Reshaping a minibinder against an Acb2/Tad1 hairpin domain protein

The target is an Acb2/Tad1 hairpin domain-containing protein from a Myxococcales bacterium, and the sequence used here may be just one domain of it. Its binding site is a helical surface that mixes charged, polar and hydrophobic side chains.

Target sequence: MSITKDDLQNRFAYHKPPNDEVALRHQSIRDACHTAARTIVIDTPQGREQALAITKLEEAMFWANAAIARKTAE

Starting binder, 72 residues: MSKKSRRKILKVAAQGAAEAWSEAAKILKESDESDTVKRLRVIIVVAKAINKVLDTVLEELEKEEEEEEEDD

This is the structural model for those sequences.
Amino acid sequence: MSITKDDLQNRFAYHKPPNDEVALRHQSIRDACHTAARTIVIDTPQGREQALAITKLEEAMFWANAAIARKTAE
Amino acid sequence: MSKKSRRKILKVAAQGAAEAWSEAAKILKESDESDTVKRLRVIIVVAKAINKVLDTVLEELEKEEEEEEEDD
Repeated sequence: MSITKDDLQNRFAYHKPPNDEVALRHQSIRDACHTAARTIVIDTPQGREQALAITKLEEAMFWANAAIARKTAE
Repeated sequence: MSKKSRRKILKVAAQGAAEAWSEAAKILKESDESDTVKRLRVIIVVAKAINKVLDTVLEELEKEEEEEEEDD
């Protein structure tokens, strides 16, 4: 497998969302995940399980945003 | 949690609710964007107000830990 210039452009270059709705959907997801993360930190003891829960929440945010980006490429 | 901390949290919640109401009303009344975009903007306004309250709760809890450490 070779990494091409186009591959790097797709992975690392600046992408401006195509319209305000897409940006707002990303922001809404991020804000919802941030609220959940804050609640977890407030309501659970510090430790390994809490840290893992935050990590899994970040992963959920990533996949939700990827789903939005995939849909808008249609 | 102290009486001062609870009062600060309530003040932030009241201010956030007032700001969210004012901004949401502005979006719904003045924007000519689609209903979907308006809904998303209003949801984000409400979420930000909630997050301010939660940030304040976290700040007050962190202050309690620092004060306990200073007693040592």

None of these binders has been made or assayed; all structures and effects on binding are predictions.

The site runs from target D20 to I42, and the binder lays its second helix along it. At one end, binder V37, L40 and I44 gather around target L24. Further along, binder N51 and D55 make polar contacts with target R38, while binder L54, V57 and L58 cover target I42. Each step applies one or more substitutions to the baseline, meaning the best design so far.

Step 1 makes four substitutions in the starting binder: I43→A, I44→L, A47→P and L61→R. The modelled interaction gets weaker. In the baseline, I44 rests against target L24, Q27 and S28, and A47 against target D31, while I43 and L61 only graze the site. The variant cannot be placed reliably on the target. Proline is a natural suspect, since it lacks the backbone NH that a helix needs, but its effect cannot be separated from the other three.

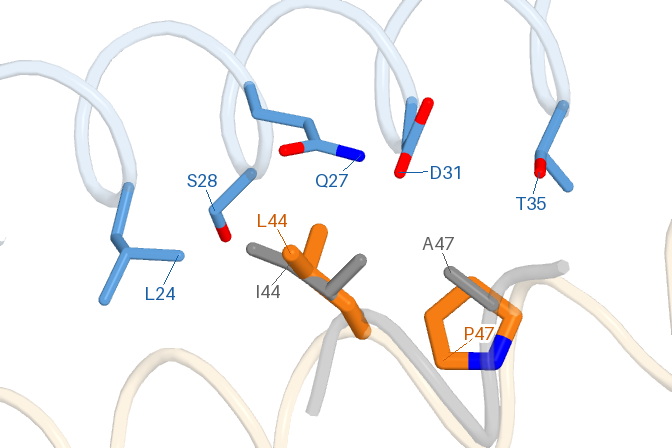
I44→L and A47→P overlaid on the baseline complex near target L24, Q27, S28, D31 and T35, with old side chains gray, new ones orange and target residues blue. In every panel, a dashed line is a polar contact in that particular model; some don't hold up in repeat predictions, and the text doesn't count them.

Step 2 pairs T36→H with I44→Y, and is predicted to diminish binding. Binder T36 originally touches target E21, and I44 sits two turns further along. Both become rings that may be too bulky for their places, although the variant's position is too uncertain to show this.

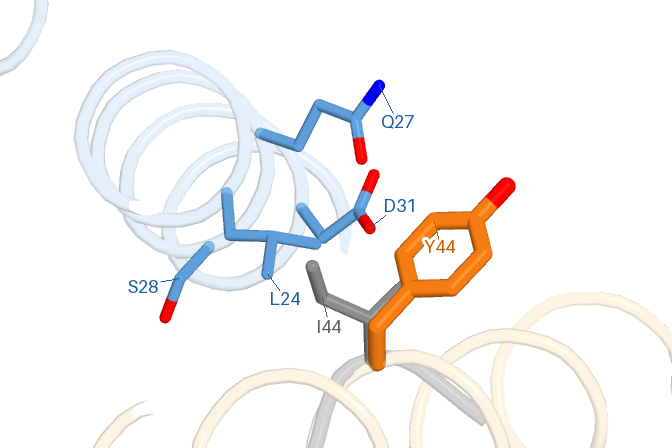
I44→Y beside target L24, Q27, S28 and D31.

Step 3 tries L58→K, which weakens the modelled interaction. The leucine lies against target R38, V41 and I42, and no dependable arrangement emerges with lysine. Bringing a positive charge next to two hydrophobic residues and an arginine is probably a poor chemical match.

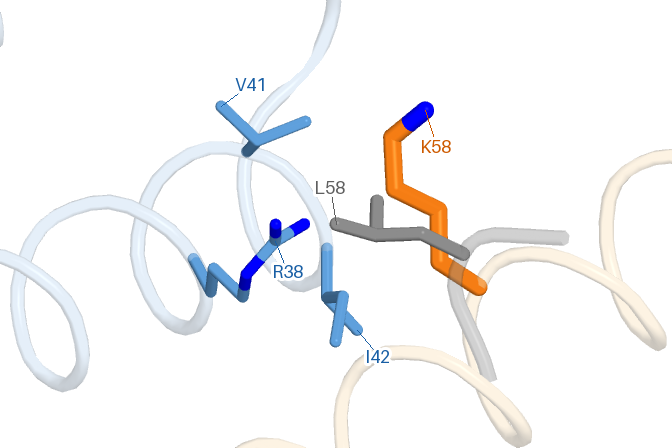
L58→K beside target R38, V41 and I42.

In step 4, L40→F and I44→L together lower predicted binding. Binder L40 normally covers target L24 and R25, sharing L24 with I44. Both replacements are hydrophobic, yet the complex is no longer well defined, which suggests that shape matters in at least one of these positions.

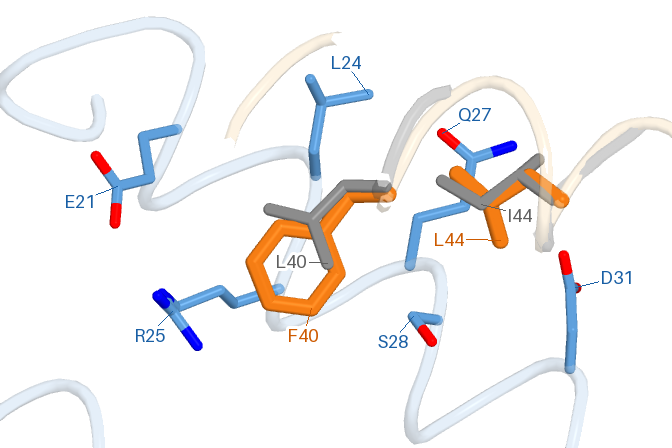
L40→F and I44→L overlaid on the baseline complex near target E21, L24, R25, Q27, S28 and D31.

Step 5 introduces N51→W, and the modelled interaction gets weaker. The asparagine fits against target T35 and R38 and hydrogen-bonds to both. Tryptophan is much larger and lacks the amide oxygen, so it probably cannot keep those bonds; its own contacts remain uncertain.

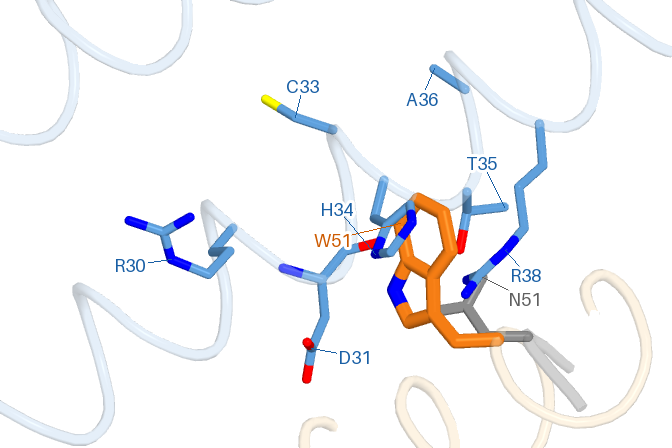
N51→W overlaid on the baseline complex near target residues including D31, H34, T35 and R38.

Step 6, R41→Y, is predicted to diminish binding. The arginine forms a salt bridge with target D20 and leans on target L24. The variant has no trustworthy placement, but a neutral tyrosine cannot supply that charge pairing, which may explain the loss. The starting design is still the baseline.

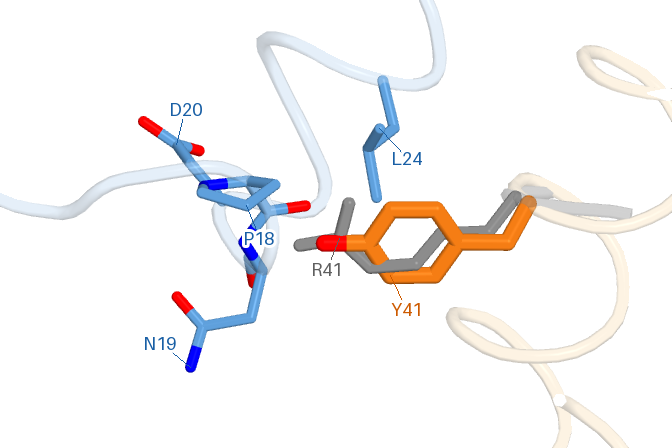
R41→Y beside target P18, N19, D20 and L24.

Step 7 tries L61→R alone, and the modelled interaction gets stronger. The leucine only brushes target I42, and the arginine only brushes V41 and I42, so local contacts explain little. Elsewhere, binder N51 gains hydrogen bonds to the backbone of target D31 and T35, suggesting that the helix settles a little differently. R61 joins the baseline. It was also present in step 1, a reminder that a group of substitutions can hide a useful member.

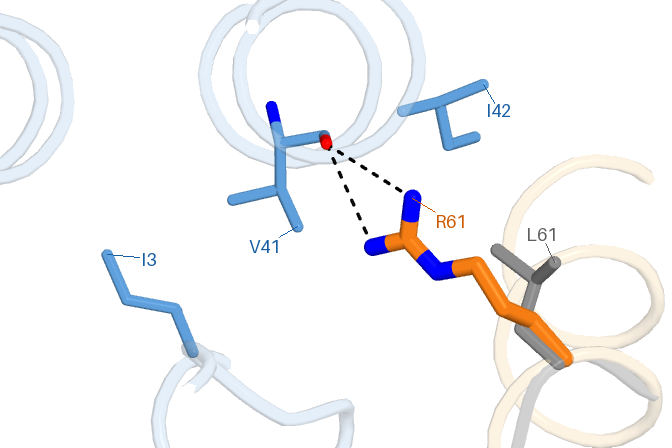
L61→R near target I3, V41 and I42, with the earlier binder overlaid on the new complex.

With K26→R in step 8, predicted binding stays about level. This position is on the binder's first helix, and neither side chain keeps any contact with the target. The baseline retains K26.

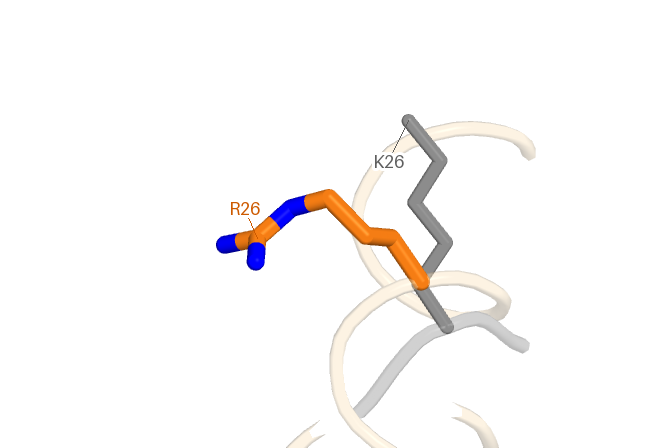
K26→R, with no target residue near enough to draw.

Step 9 combines A47→L and E59→D, and is predicted to boost binding. In the current baseline the alanine hardly reaches target D31 and T35, whereas leucine sits against D31 and A32. Position 59 has no lasting target contact with either side chain. Better filling of the space at 47 is the likelier explanation, though it is not tested separately. Both substitutions carry forward.

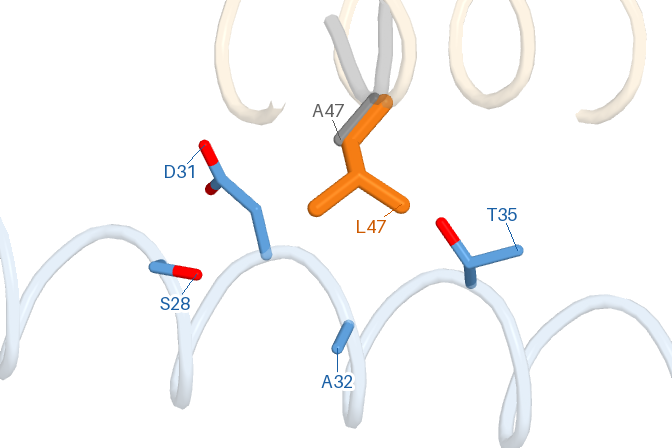
A47→L beside target S28, D31, A32 and T35.

Step 10 brings T36→S and I44→L, giving a weaker modelled interaction. The serine hydrogen-bonds to target E21, which threonine only skimmed, and binder D59 picks up a contact with target K5. At 44, however, leucine keeps target Q27 and S28 while trading L24 for D31. Losing the hydrophobic partner may outweigh the new contacts.

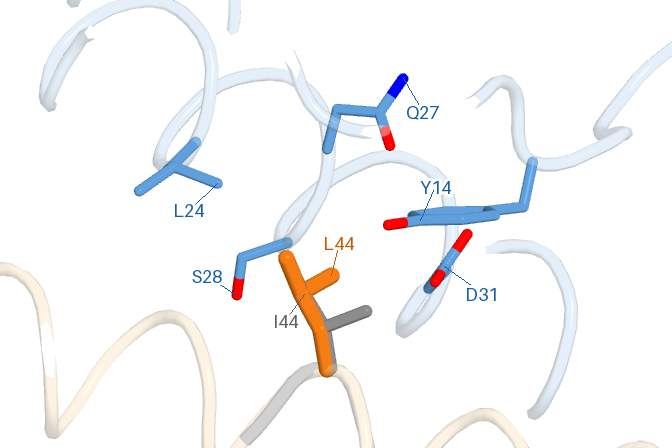
I44→L near target Y14, L24, Q27, S28 and D31, with the baseline overlaid on the new complex.

Step 11 makes R39→E, K48→R, D55→N and R61→A, and predicted binding falls sharply. In the baseline, D55 forms a salt bridge with target R38, and R61 now lies against target I42 and hydrogen-bonds to its backbone. Binder K48 lightly touches target Q27 and D31. Binder R39 is near the equally positive target R25, so reversing its charge looks attractive on paper. Yet the variant finds no reliable fit, and the loss cannot be assigned to any one substitution.

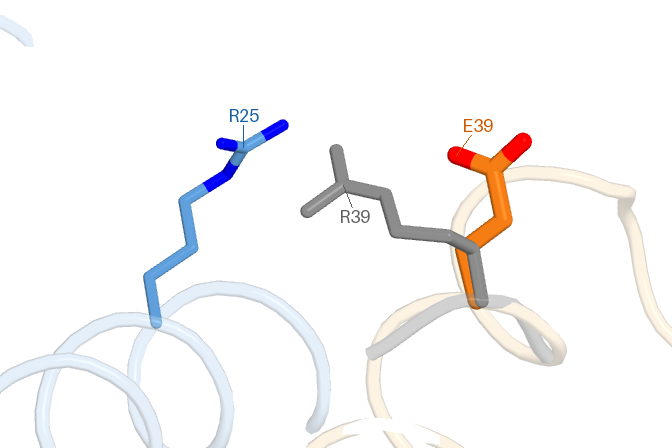
R39→E overlaid on the baseline complex near target R25.

Step 12 tests I44→Y by itself, and the modelled interaction gets much weaker. Isoleucine spans target L24, Q27 and S28, but tyrosine keeps only Q27. Binder N51 also loses its bonds to the backbone of target D31 and T35. The large ring appears to shift the helix, disturbing contacts two turns away.

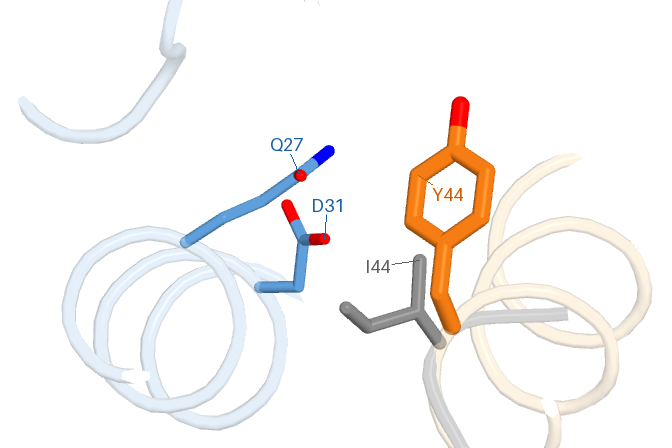
I44→Y near target Q27 and D31, with the baseline overlaid on the new complex.

In step 13, I44→V with L58→M is predicted to diminish binding. Methionine keeps the leucine's contacts with target R38 and I42 and adds V41. Valine, one carbon smaller than isoleucine, holds target Q27 and S28 but misses L24. As in step 10, that missing contact is a plausible cause, though the second substitution may contribute.

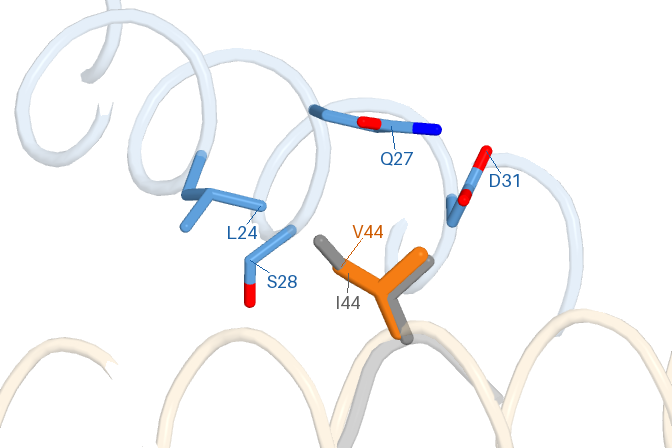
I44→V beside target L24, Q27, S28 and D31.

Step 14 makes the single substitution R39→V, which greatly weakens the modelled interaction. It removes a positive charge near target R25, and the valine makes no consistent target contact. Relieving repulsion would be expected to help, so the contacts do not explain this result.

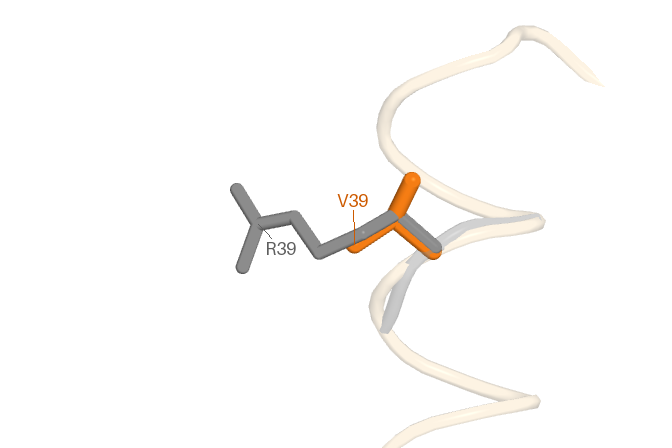
R39→V with the baseline overlaid on the new complex and no target residue near enough to draw.

Step 15 joins V37→T to I44→K, and a large drop in binding is predicted. Baseline V37 touches target E21, while I44 occupies its patch around target L24. Where the variant sits is unclear. Both substitutions replace hydrophobic side chains with polar ones, and partly burying the lysine's charge could be especially costly.

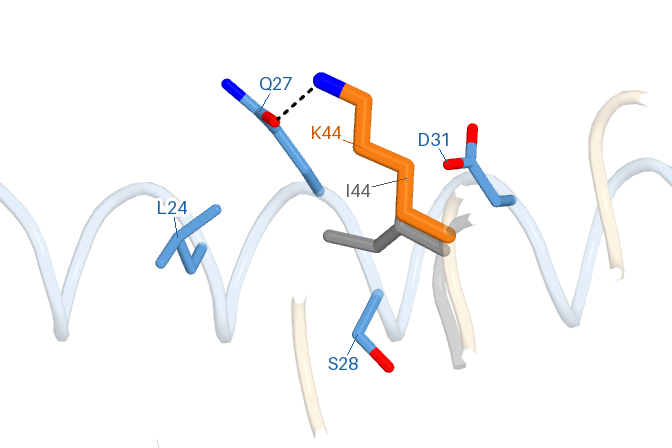
I44→K beside target L24, Q27, S28 and D31.

With N51→K in step 16, the modelled interaction gets far weaker. The asparagine hydrogen-bonds to the side chains of target T35 and R38 and to the backbone of D31 and T35. Lysine keeps none of these bonds and merely lies against R38, another positive residue. Together with step 5, this suggests a need for a compact group that can both donate and accept hydrogen bonds.

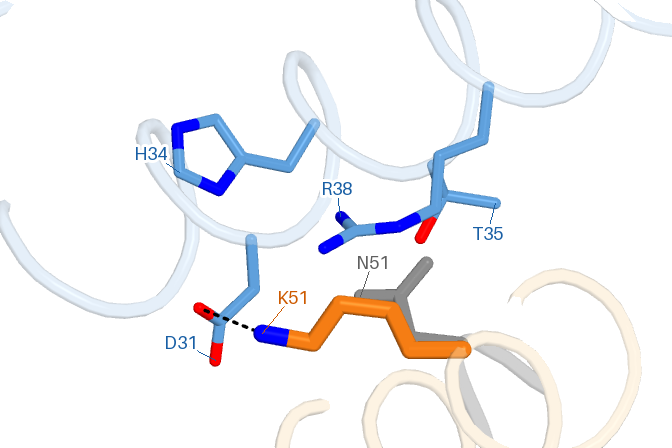
N51→K beside target D31, H34, T35 and R38.

Step 17 applies K26→R, I43→T, D55→Q and E69→A to the baseline from step 9, and is predicted to boost binding. Glutamine at 55 stays against target R38, exchanging the salt bridge for a hydrogen bond. Position 43 only grazes target S28 before and after, and positions 26 and 69 have no sustained target contact. K26→R made little difference alone, and the contacts do not reveal which substitution helps. All four enter the baseline.

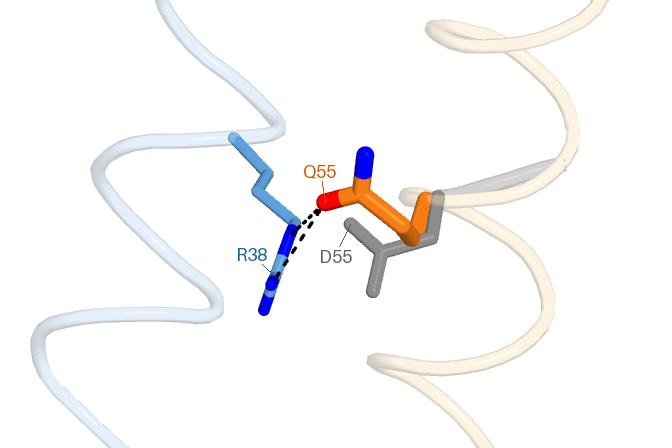
D55→Q beside target R38.

Step 18 tries I44→M with L47→K, and the modelled interaction weakens greatly. Methionine preserves the contacts with target L24, Q27 and S28. Lysine stays against target D31 and gains hydrogen bonds to S28, but gives up A32. Meanwhile, binder K48 loses the salt bridge it makes with target D31 in this baseline, and binder N51 loses its bond to the D31 backbone. The new lysine may upset the network around D31, although methionine cannot be ruled out.

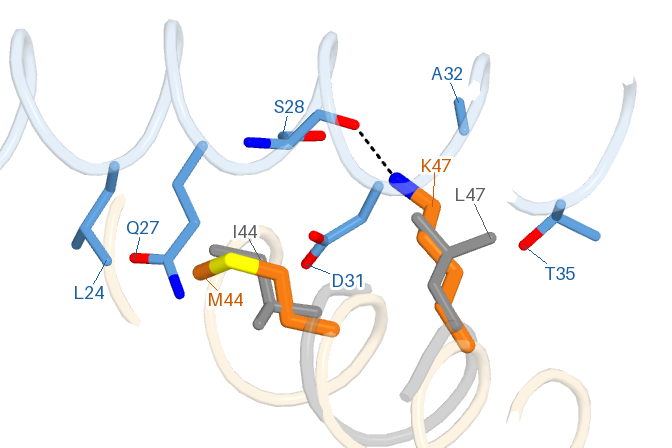
I44→M and L47→K beside target L24, Q27, S28, D31, A32 and T35.

The best design overall comes from step 17 and carries K26→R, I43→T, A47→L, D55→Q, E59→D, L61→R and E69→A. Its modelled interaction is far stronger than that of the starting binder, with moderate confidence in the predicted interface.

Final binder: MSKKSRRKILKVAAQGAAEAWSEAARILKESDESDTVKRLRVTIVVLKAINKVLQTVLDEREKEEEEEAEDD

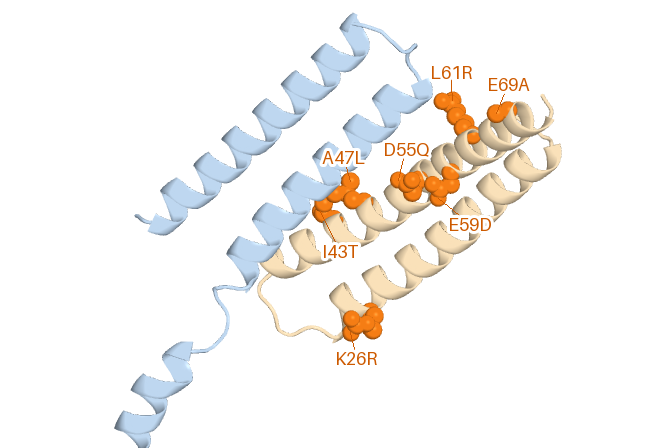
The whole final complex, with the target pale blue, the binder pale orange and side chains that differ from the start shown as orange spheres.

For this target, the predictions favor a continuous helix with hydrophobic contacts toward both ends and a polar center. Binder L40, R41 and I44 cover target L24, while binder L54, V57 and L58 cover target I42, with arginine preferred to leucine beside them at 61. Isoleucine appears to suit position 44 closely: every variant replacing it does worse, although only tyrosine is tried alone. In the center, the favored arrangement has N51 hydrogen-bonding to target D31, T35 and R38, supported by K48 pairing with target D31. A leucine at 47 against target D31 and A32 and a glutamine at 55 against target R38 also fit, though each arrives with other substitutions.

The predictions disfavor tryptophan or lysine at 51, lysine at 58, tyrosine at 41 or 44, and valine in place of R39, despite that arginine's apparent charge conflict. On the less direct evidence of combined substitutions, they also argue against lysine at 44 or 47 and against proline within the contact helix.